# Mutating a minibinder against a colicin E3/pyocin S6 family cytotoxin

The target is a colicin E3/pyocin S6 family cytotoxin from Pseudomonadota.

Target sequence: MLANQRNRTLGLSKYIPAPKDLPGYPDAVSVKRKTPVQGGGMLRKRWKLKGGCICEWDSQHGEVEMYTKRGKHMGAFDPQTGAAIPGKGADPTRMIEP

Starting binder: QEEEENEENIEVDFYRLDDGSWVVEIDDGKSIKNFVIEPDGTPYLMYRENGKLKYRELSKKELKRLLRIVKKYNKELYDKLIKEFLEILLEDQ

In silico complex, binder last:
């Protein structure tokens, strides 16, 4: 068995696919992607919430990165529960194109 | 007058795994499909079942269909895949 198949089977992938929906954010609506993933050529899956906040998928950790409607970082959140992830709070230096 | 099955925004992107595999993501606005092409050309579909990430090998028909989408929406990626995996991607028929 090849090492890459073992990594996929064991869930040790450095790529966790974006889900279609976010149970923790039932009002999330899929929108056009804008933010490049480093090293991959891929744009991050993006949703908007009712209040205008923007969620982007973190394929490395399987989390959502939350941004204000103006693109300012608010932290990382669990896609299933909507809970803030400890230690991954807002970083005021991080911005995205809204 | 042709039916355009791609009137949605179809985005085809890719990511490289540490082992050299390609992850190709196709997002048509209604679903997200991911498939992996290993360095030896073996193609898999990546999907979730009960929250758990799973893989199944693509049939040649499925791969052919997906490659047409890649060619249409990301010609540059298509050309890279064909160049790297010529024998395997052109093997069927």
């Amino acid at each position: 068995m090849l090492a890459n198949q073992r990594n996929r089977t064991l869930g040790l992938s450095k790529y966790i696919p974006a889900p279609k929906d976010l149970p923790g954010y039932p009002d999330a609506v899929s929108v056009k992607r804008k933010t490049p993933v480093q090293g991959g050529g891929m744009l991050r899956k993006r949703w908007k919430l009712k209040g205008g906040c923007i969620c982007e998928w973190d394929s490395q950790h399987g989390e959502v990165e939350m941004y204000t409607k103006r693109g300012k970082h608010m932290g990382a959140f669990d896609p299933q529960t909507g809970a803030a992830i400890p230690g991954k709070g807002a970083d005021p230096t991080r911005m995205i194109e809204p | 007058q042709e039916e355009e099955e791609n009137e949605e925004n179809i985005e085809v992107d890719f990511y490289r795994l540490d082992d050299g595999s390609w992850v190709v993501e196709i997002d048509d606005g209604k679903s997200i499909k991911n498939f992996v092409i290993e360095p030896d050309g073996t193609p898999y579909l990546m999907y979730r079942e009960n929250g758990k990430l799973k893989y199944r090998e693509l049939s040649k028909k499925e791969l052919k269909r997906l490659l047409r989408i890649v060619k249409k929406y990301n010609k540059e990626l298509y050309d890279k895949l064909i160049k790297e995996f010529l024998e395997i991607l052109l093997e069927d028929q």

All structures and outcomes here are computed predictions, not lab measurements.

## Mutant 1: F14→W, M46→L, R48→W

Making F14→W, M46→L and R48→W in binder strands 1 and 4 leaves predicted affinity about the same. Neither this mutant nor the starting binder docks convincingly, so there are no reliable contacts to compare. The start remains the template, the best design so far, on which each new mutant is built.

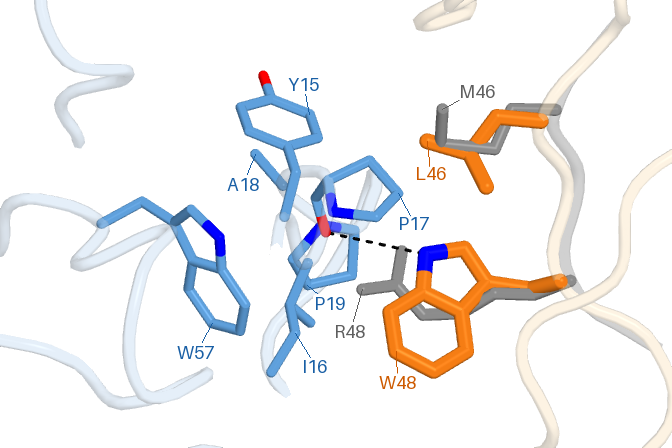
Binder R48→W and M46→L by target Y15, I16, P17 and P19, with old side chains gray, new ones orange and target residues blue. These views use one predicted model apiece and draw its polar contacts as dashes; only those that persist from model to model count as bonds in the text.

## Mutant 2: N34→G, R48→M, Y55→L

With N34→G, R48→M and Y55→L, the binder is predicted to bind worse. Glycine may loosen strand 3, but the pose is too uncertain to single out a cause.

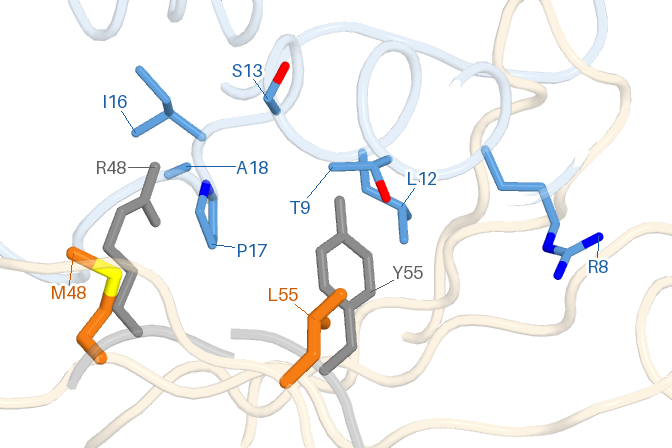
Binder Y55→L and R48→M near target R8, L12, I16 and P17.

## Mutant 3: D13→E, F14→I, Y55→E

D13→E, F14→I and Y55→E make no appreciable difference to predicted affinity. Lengthening an acid and removing aromatic rings from strands 1 and 5 leaves the docking unresolved.

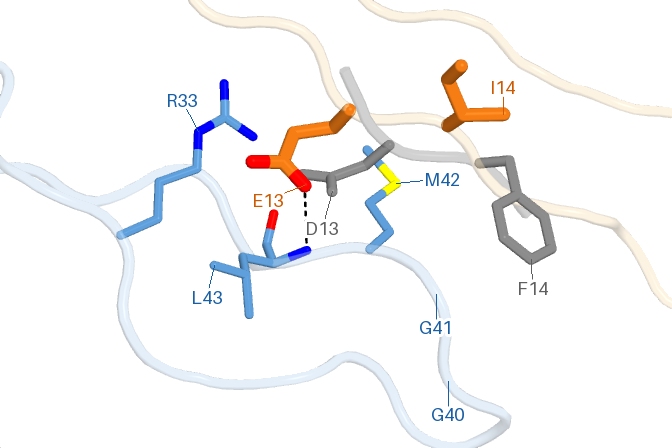
Binder D13→E and F14→I beside target R33 and G40 to L43.

## Mutant 4: M46→F

Predicted affinity is lower with M46→F alone. A rigid ring may fit strand 4 less easily than flexible methionine, though no dependable contacts support that guess.

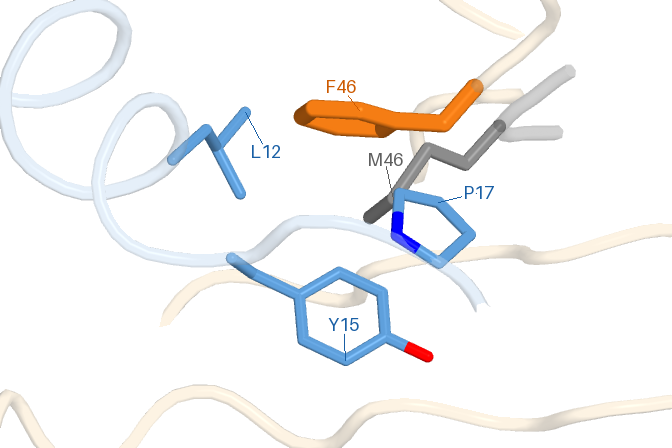
Binder M46→F with target L12, Y15 and P17.

## Mutant 5: R48→E, L53→M

The R48→E, L53→M mutant is predicted to bind worse. It reverses a charge on strand 4 and swaps a branched hydrophobe on strand 5 for a linear one. Without a credible pose, the loss goes unexplained.

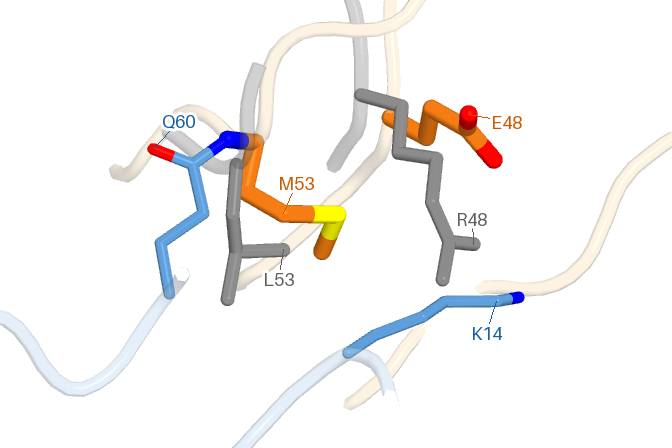
Binder L53→M and R48→E near target K14 and Q60, with the old binder overlaid on the new pose.

## Mutant 6: Y15→W

Binder Y15→W lowers predicted affinity. The larger ring could be awkward on strand 1, but the binder's placement is too doubtful to tell.

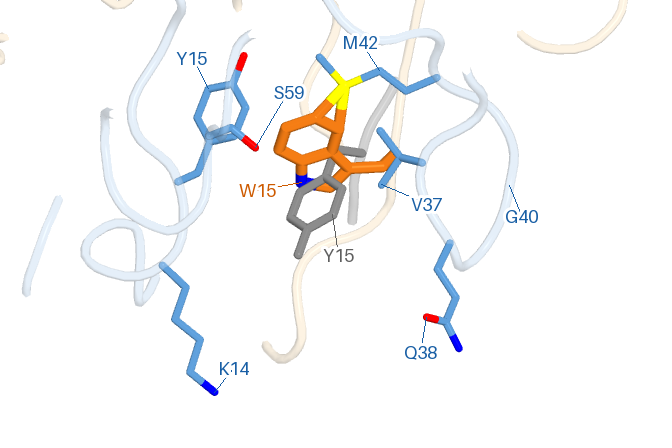
Binder Y15→W among target Y15, V37, Q38 and M42.

## Mutant 7: F14→Y, V23→A

Pairing F14→Y with V23→A gives lower predicted affinity. Strand 1 gains a hydroxyl and strand 2 loses hydrophobic bulk, with no settled interface to show which matters.

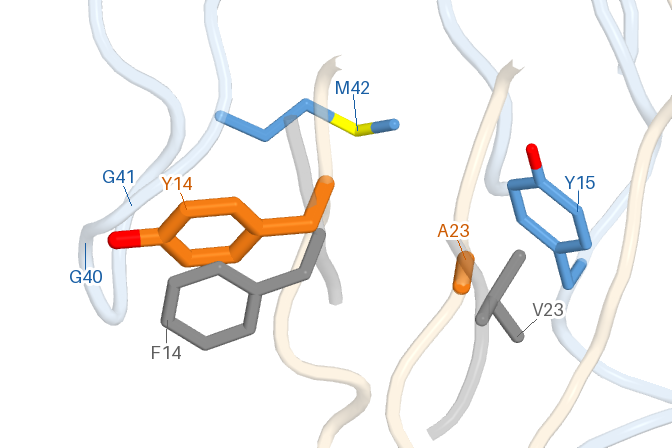
Binder F14→Y and V23→A with target Y15 and G40 to M42.

## Mutant 8: E11→Y, D13→W, F14→T

A binder carrying E11→Y, D13→W and F14→T is predicted to bind worse. Two acids on strand 1 become aromatic and its phenylalanine becomes small and polar, yet no clear binding mode emerges. The template is still the starting sequence.

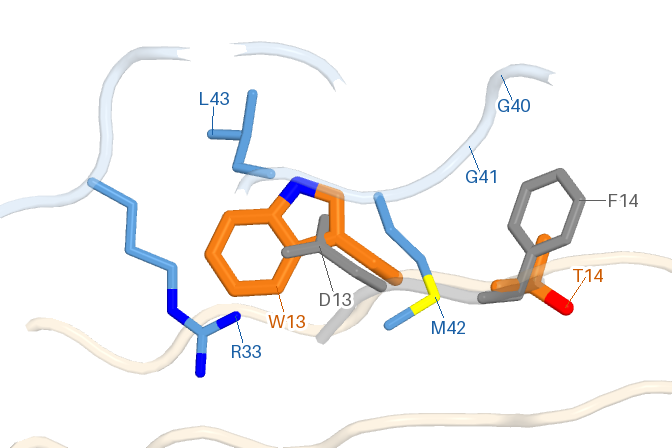
Binder D13→W and F14→T beside target R33 and G40 to L43.

## Mutant 9: D13→Y, F14→W, I32→L

With D13→Y, F14→W and I32→L, predicted affinity is far higher, and the binder now takes a definite pose. Strand 1 lies along a target loop, with binder Y13 against target R33, M42 and L43. Binder W14 rests on target G40 and G41 and makes backbone-to-backbone hydrogen bonds with G41 and M42. On strand 3, binder L32 meets target A18 and K45.

Tyrosine plausibly covers those long side chains better than aspartate, while glycines leave room for a flat indole to approach the backbone. No single mutation can take the credit, and F14→W also appears in mutant 1 without a gain. All three enter the template.

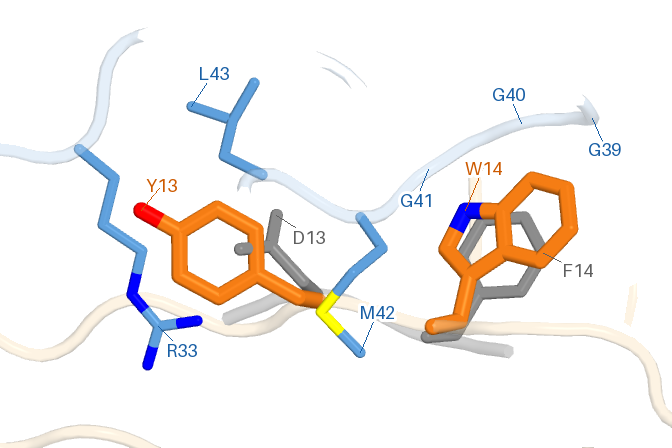
Binder D13→Y and F14→W with target R33 and G39 to L43.

## Mutant 10: Y13→Q, D27→E, L53→E

Y13→Q, D27→E and L53→E send predicted affinity far lower, and the pose becomes unreliable. In the template, binder Y13 covers target R33, M42 and L43, binder D27 forms salt bridges with target R33 and K45, and binder L53 touches target P17. Polar replacements probably weaken the packing, and a longer acid may misalign the bridges. The template stays.

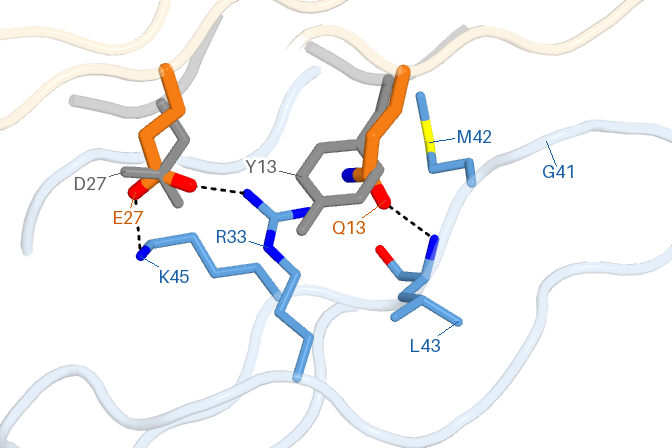
Binder Y13→Q and D27→E near target R33, M42, L43 and K45.

## Mutant 11: E25→K, N34→E, E57→K

The combination E25→K, N34→E and E57→K is predicted to bind far worse and is dropped. The docking is no longer well defined. Binder E25 pairs with target R33 in the template, so lysine could turn attraction into repulsion. Binder N34 lies against target P17, where a charge may be unwelcome, while binder E57 has no lasting target contact. These effects cannot be separated.

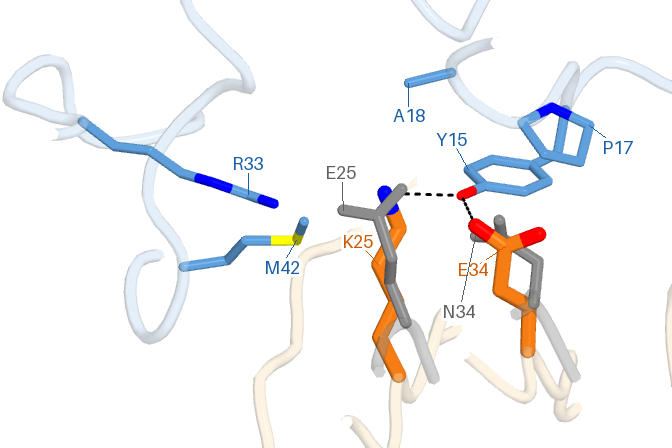
Binder E25→K and N34→E with target Y15, P17 and R33.

## Mutant 12: W14→N, V23→W

Predicted affinity falls sharply with W14→N and V23→W, and no trustworthy pose remains. The binder loses the ring that covers target G40 and G41, and a bulky residue replaces the valine touching target Y15. Lost packing, crowding or both could be responsible. Neither mutation is kept.

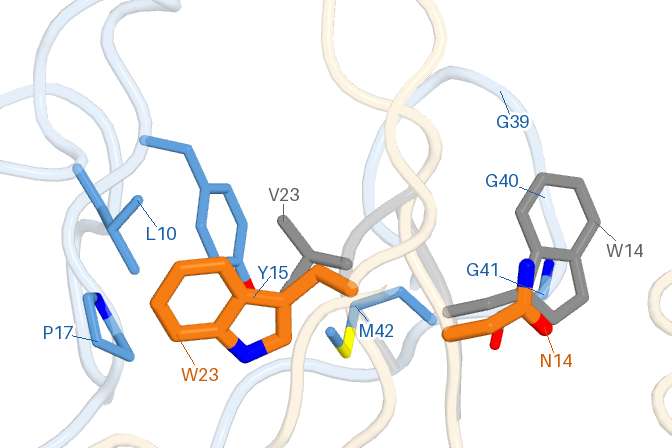
Binder W14→N and V23→W by target Y15 and G39 to M42.

## Mutant 13: V23→L, E25→R

With V23→L and E25→R, the binder is predicted to bind far worse, and its placement turns uncertain. Leucine may crowd target Y15, and arginine removes an acidic partner of target R33. This echoes mutants 11 and 12, although neither position is tested alone. The template is unchanged.

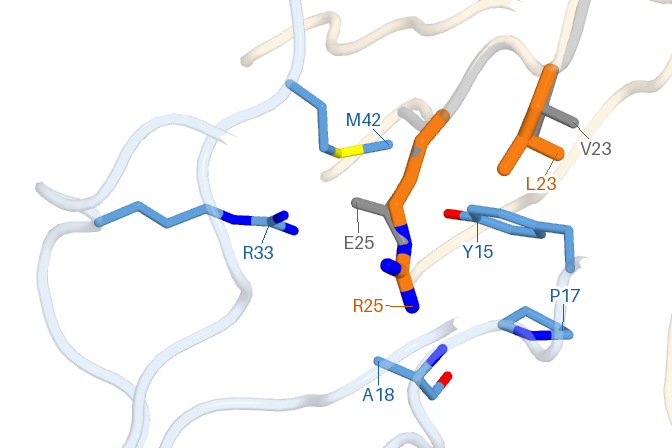
Binder E25→R and V23→L near target Y15 and R33, with the mutant overlaid on the template's pose.

## Mutant 14: R48→W

R48→W on its own is predicted to bind better. The binder's arginine touches target P19 and hydrogen-bonds to the backbone of P17. Tryptophan preserves both interactions and adds packing against target I16 and P17. An indole seems well suited to this proline-rich loop, offering a broad nonpolar face along with a hydrogen bond donor.

Mutant 1 includes the same mutation without benefit, perhaps because it needs an established pose or because the accompanying mutations offset it. W48 joins the template.

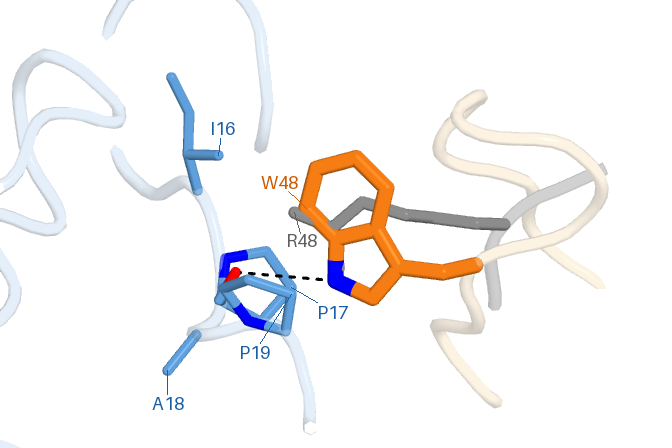
Binder R48→W against target I16, P17, A18 and P19.

## Mutant 15: Y15→L, Y44→E

Binder mutations Y15→L and Y44→E raise predicted affinity. Leucine retains the tyrosine's contacts with target Y15 and V37 and also reaches G39 and M42, suggesting a closer fit to the loop. Binder Y44 only grazes target R6, and E44 has no consistent partner. Elsewhere, binder D27 loses its salt bridge to target K45. The contacts point toward L15, but its effect is not isolated. Both mutations carry forward.

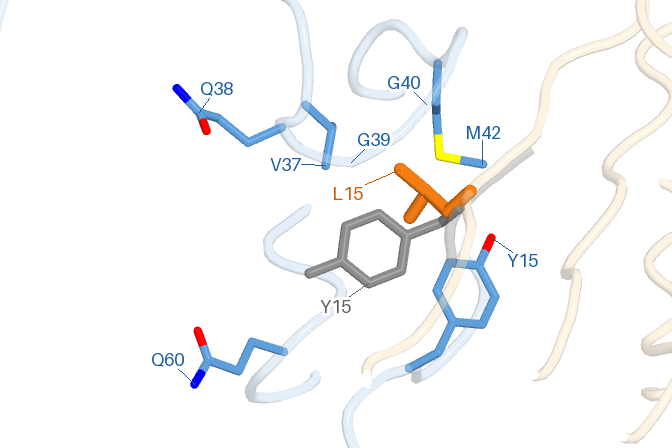
Binder Y15→L among target Y15, V37, G39 and M42.

## Mutant 16: R16→K, V36→A, K61→E

Predicted affinity is higher with R16→K, V36→A and K61→E, and all three are kept. Binder K16 makes the same backbone hydrogen bond to target G39 as arginine. Binder A36 touches target L12, whereas valine has no stable contact, and position 61 on the binder's helix has none either way.

Elsewhere, binder D19 now rests on target G11 and hydrogen-bonds to its backbone, and binder E44 forms a salt bridge with target R8. The smaller alanine may let this target helix settle closer, though the mutations are only tested together.

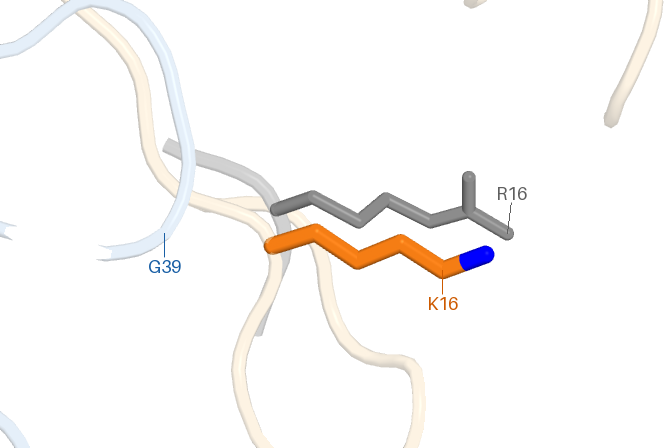
Binder R16→K beside target G39.

## The final design and what this target wants

Mutant 16 is the best design overall, with a confidently modelled interface and far higher predicted affinity than the start. It carries D13→Y, F14→W, Y15→L, R16→K, I32→L, V36→A, Y44→E, R48→W and K61→E.

Final binder: QEEEENEENIEVYWLKLDDGSWVVEIDDGKSLKNFAIEPDGTPELMYWENGKLKYRELSKEELKRLLRIVKKYNKELYDKLIKEFLEILLEDQ

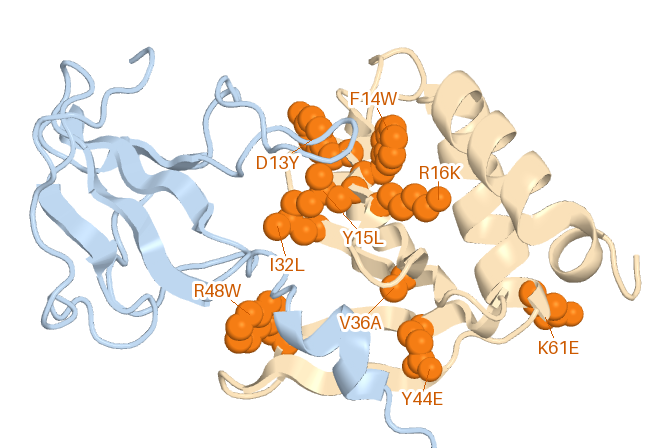
The whole final complex, with the target pale blue, the binder pale orange and side chains that differ from the start as orange spheres.

The predictions favor a binder strand laid along the target's glycine-rich loop, V37 to L43. That strand has aromatics at 13 and 14, leucine at 15, and backbone hydrogen bonds from 14 and 16. Next to it, binder acids E25 and D27 pair with target R33, and D27 again reaches target K45 in the final model.

For the target's Y15 to P19 loop, the predictions favor mostly nonpolar partners: binder V23, L32, M46, W48 and L53, plus neutral N34. W48, which also touches target W57 in the final model, is the one gain traced to a single mutation. On the target helix, binder L17, A36 and Y55 meet target L12, while binder D19 and E44 supply polar contacts.

The predictions argue against positive charge at binder position 25, extra bulk at 23, smaller polar residues at 13 and 14, and acids at 34 and 53 beside target P17. Each of these warnings is inferred from mutants carrying more than one change.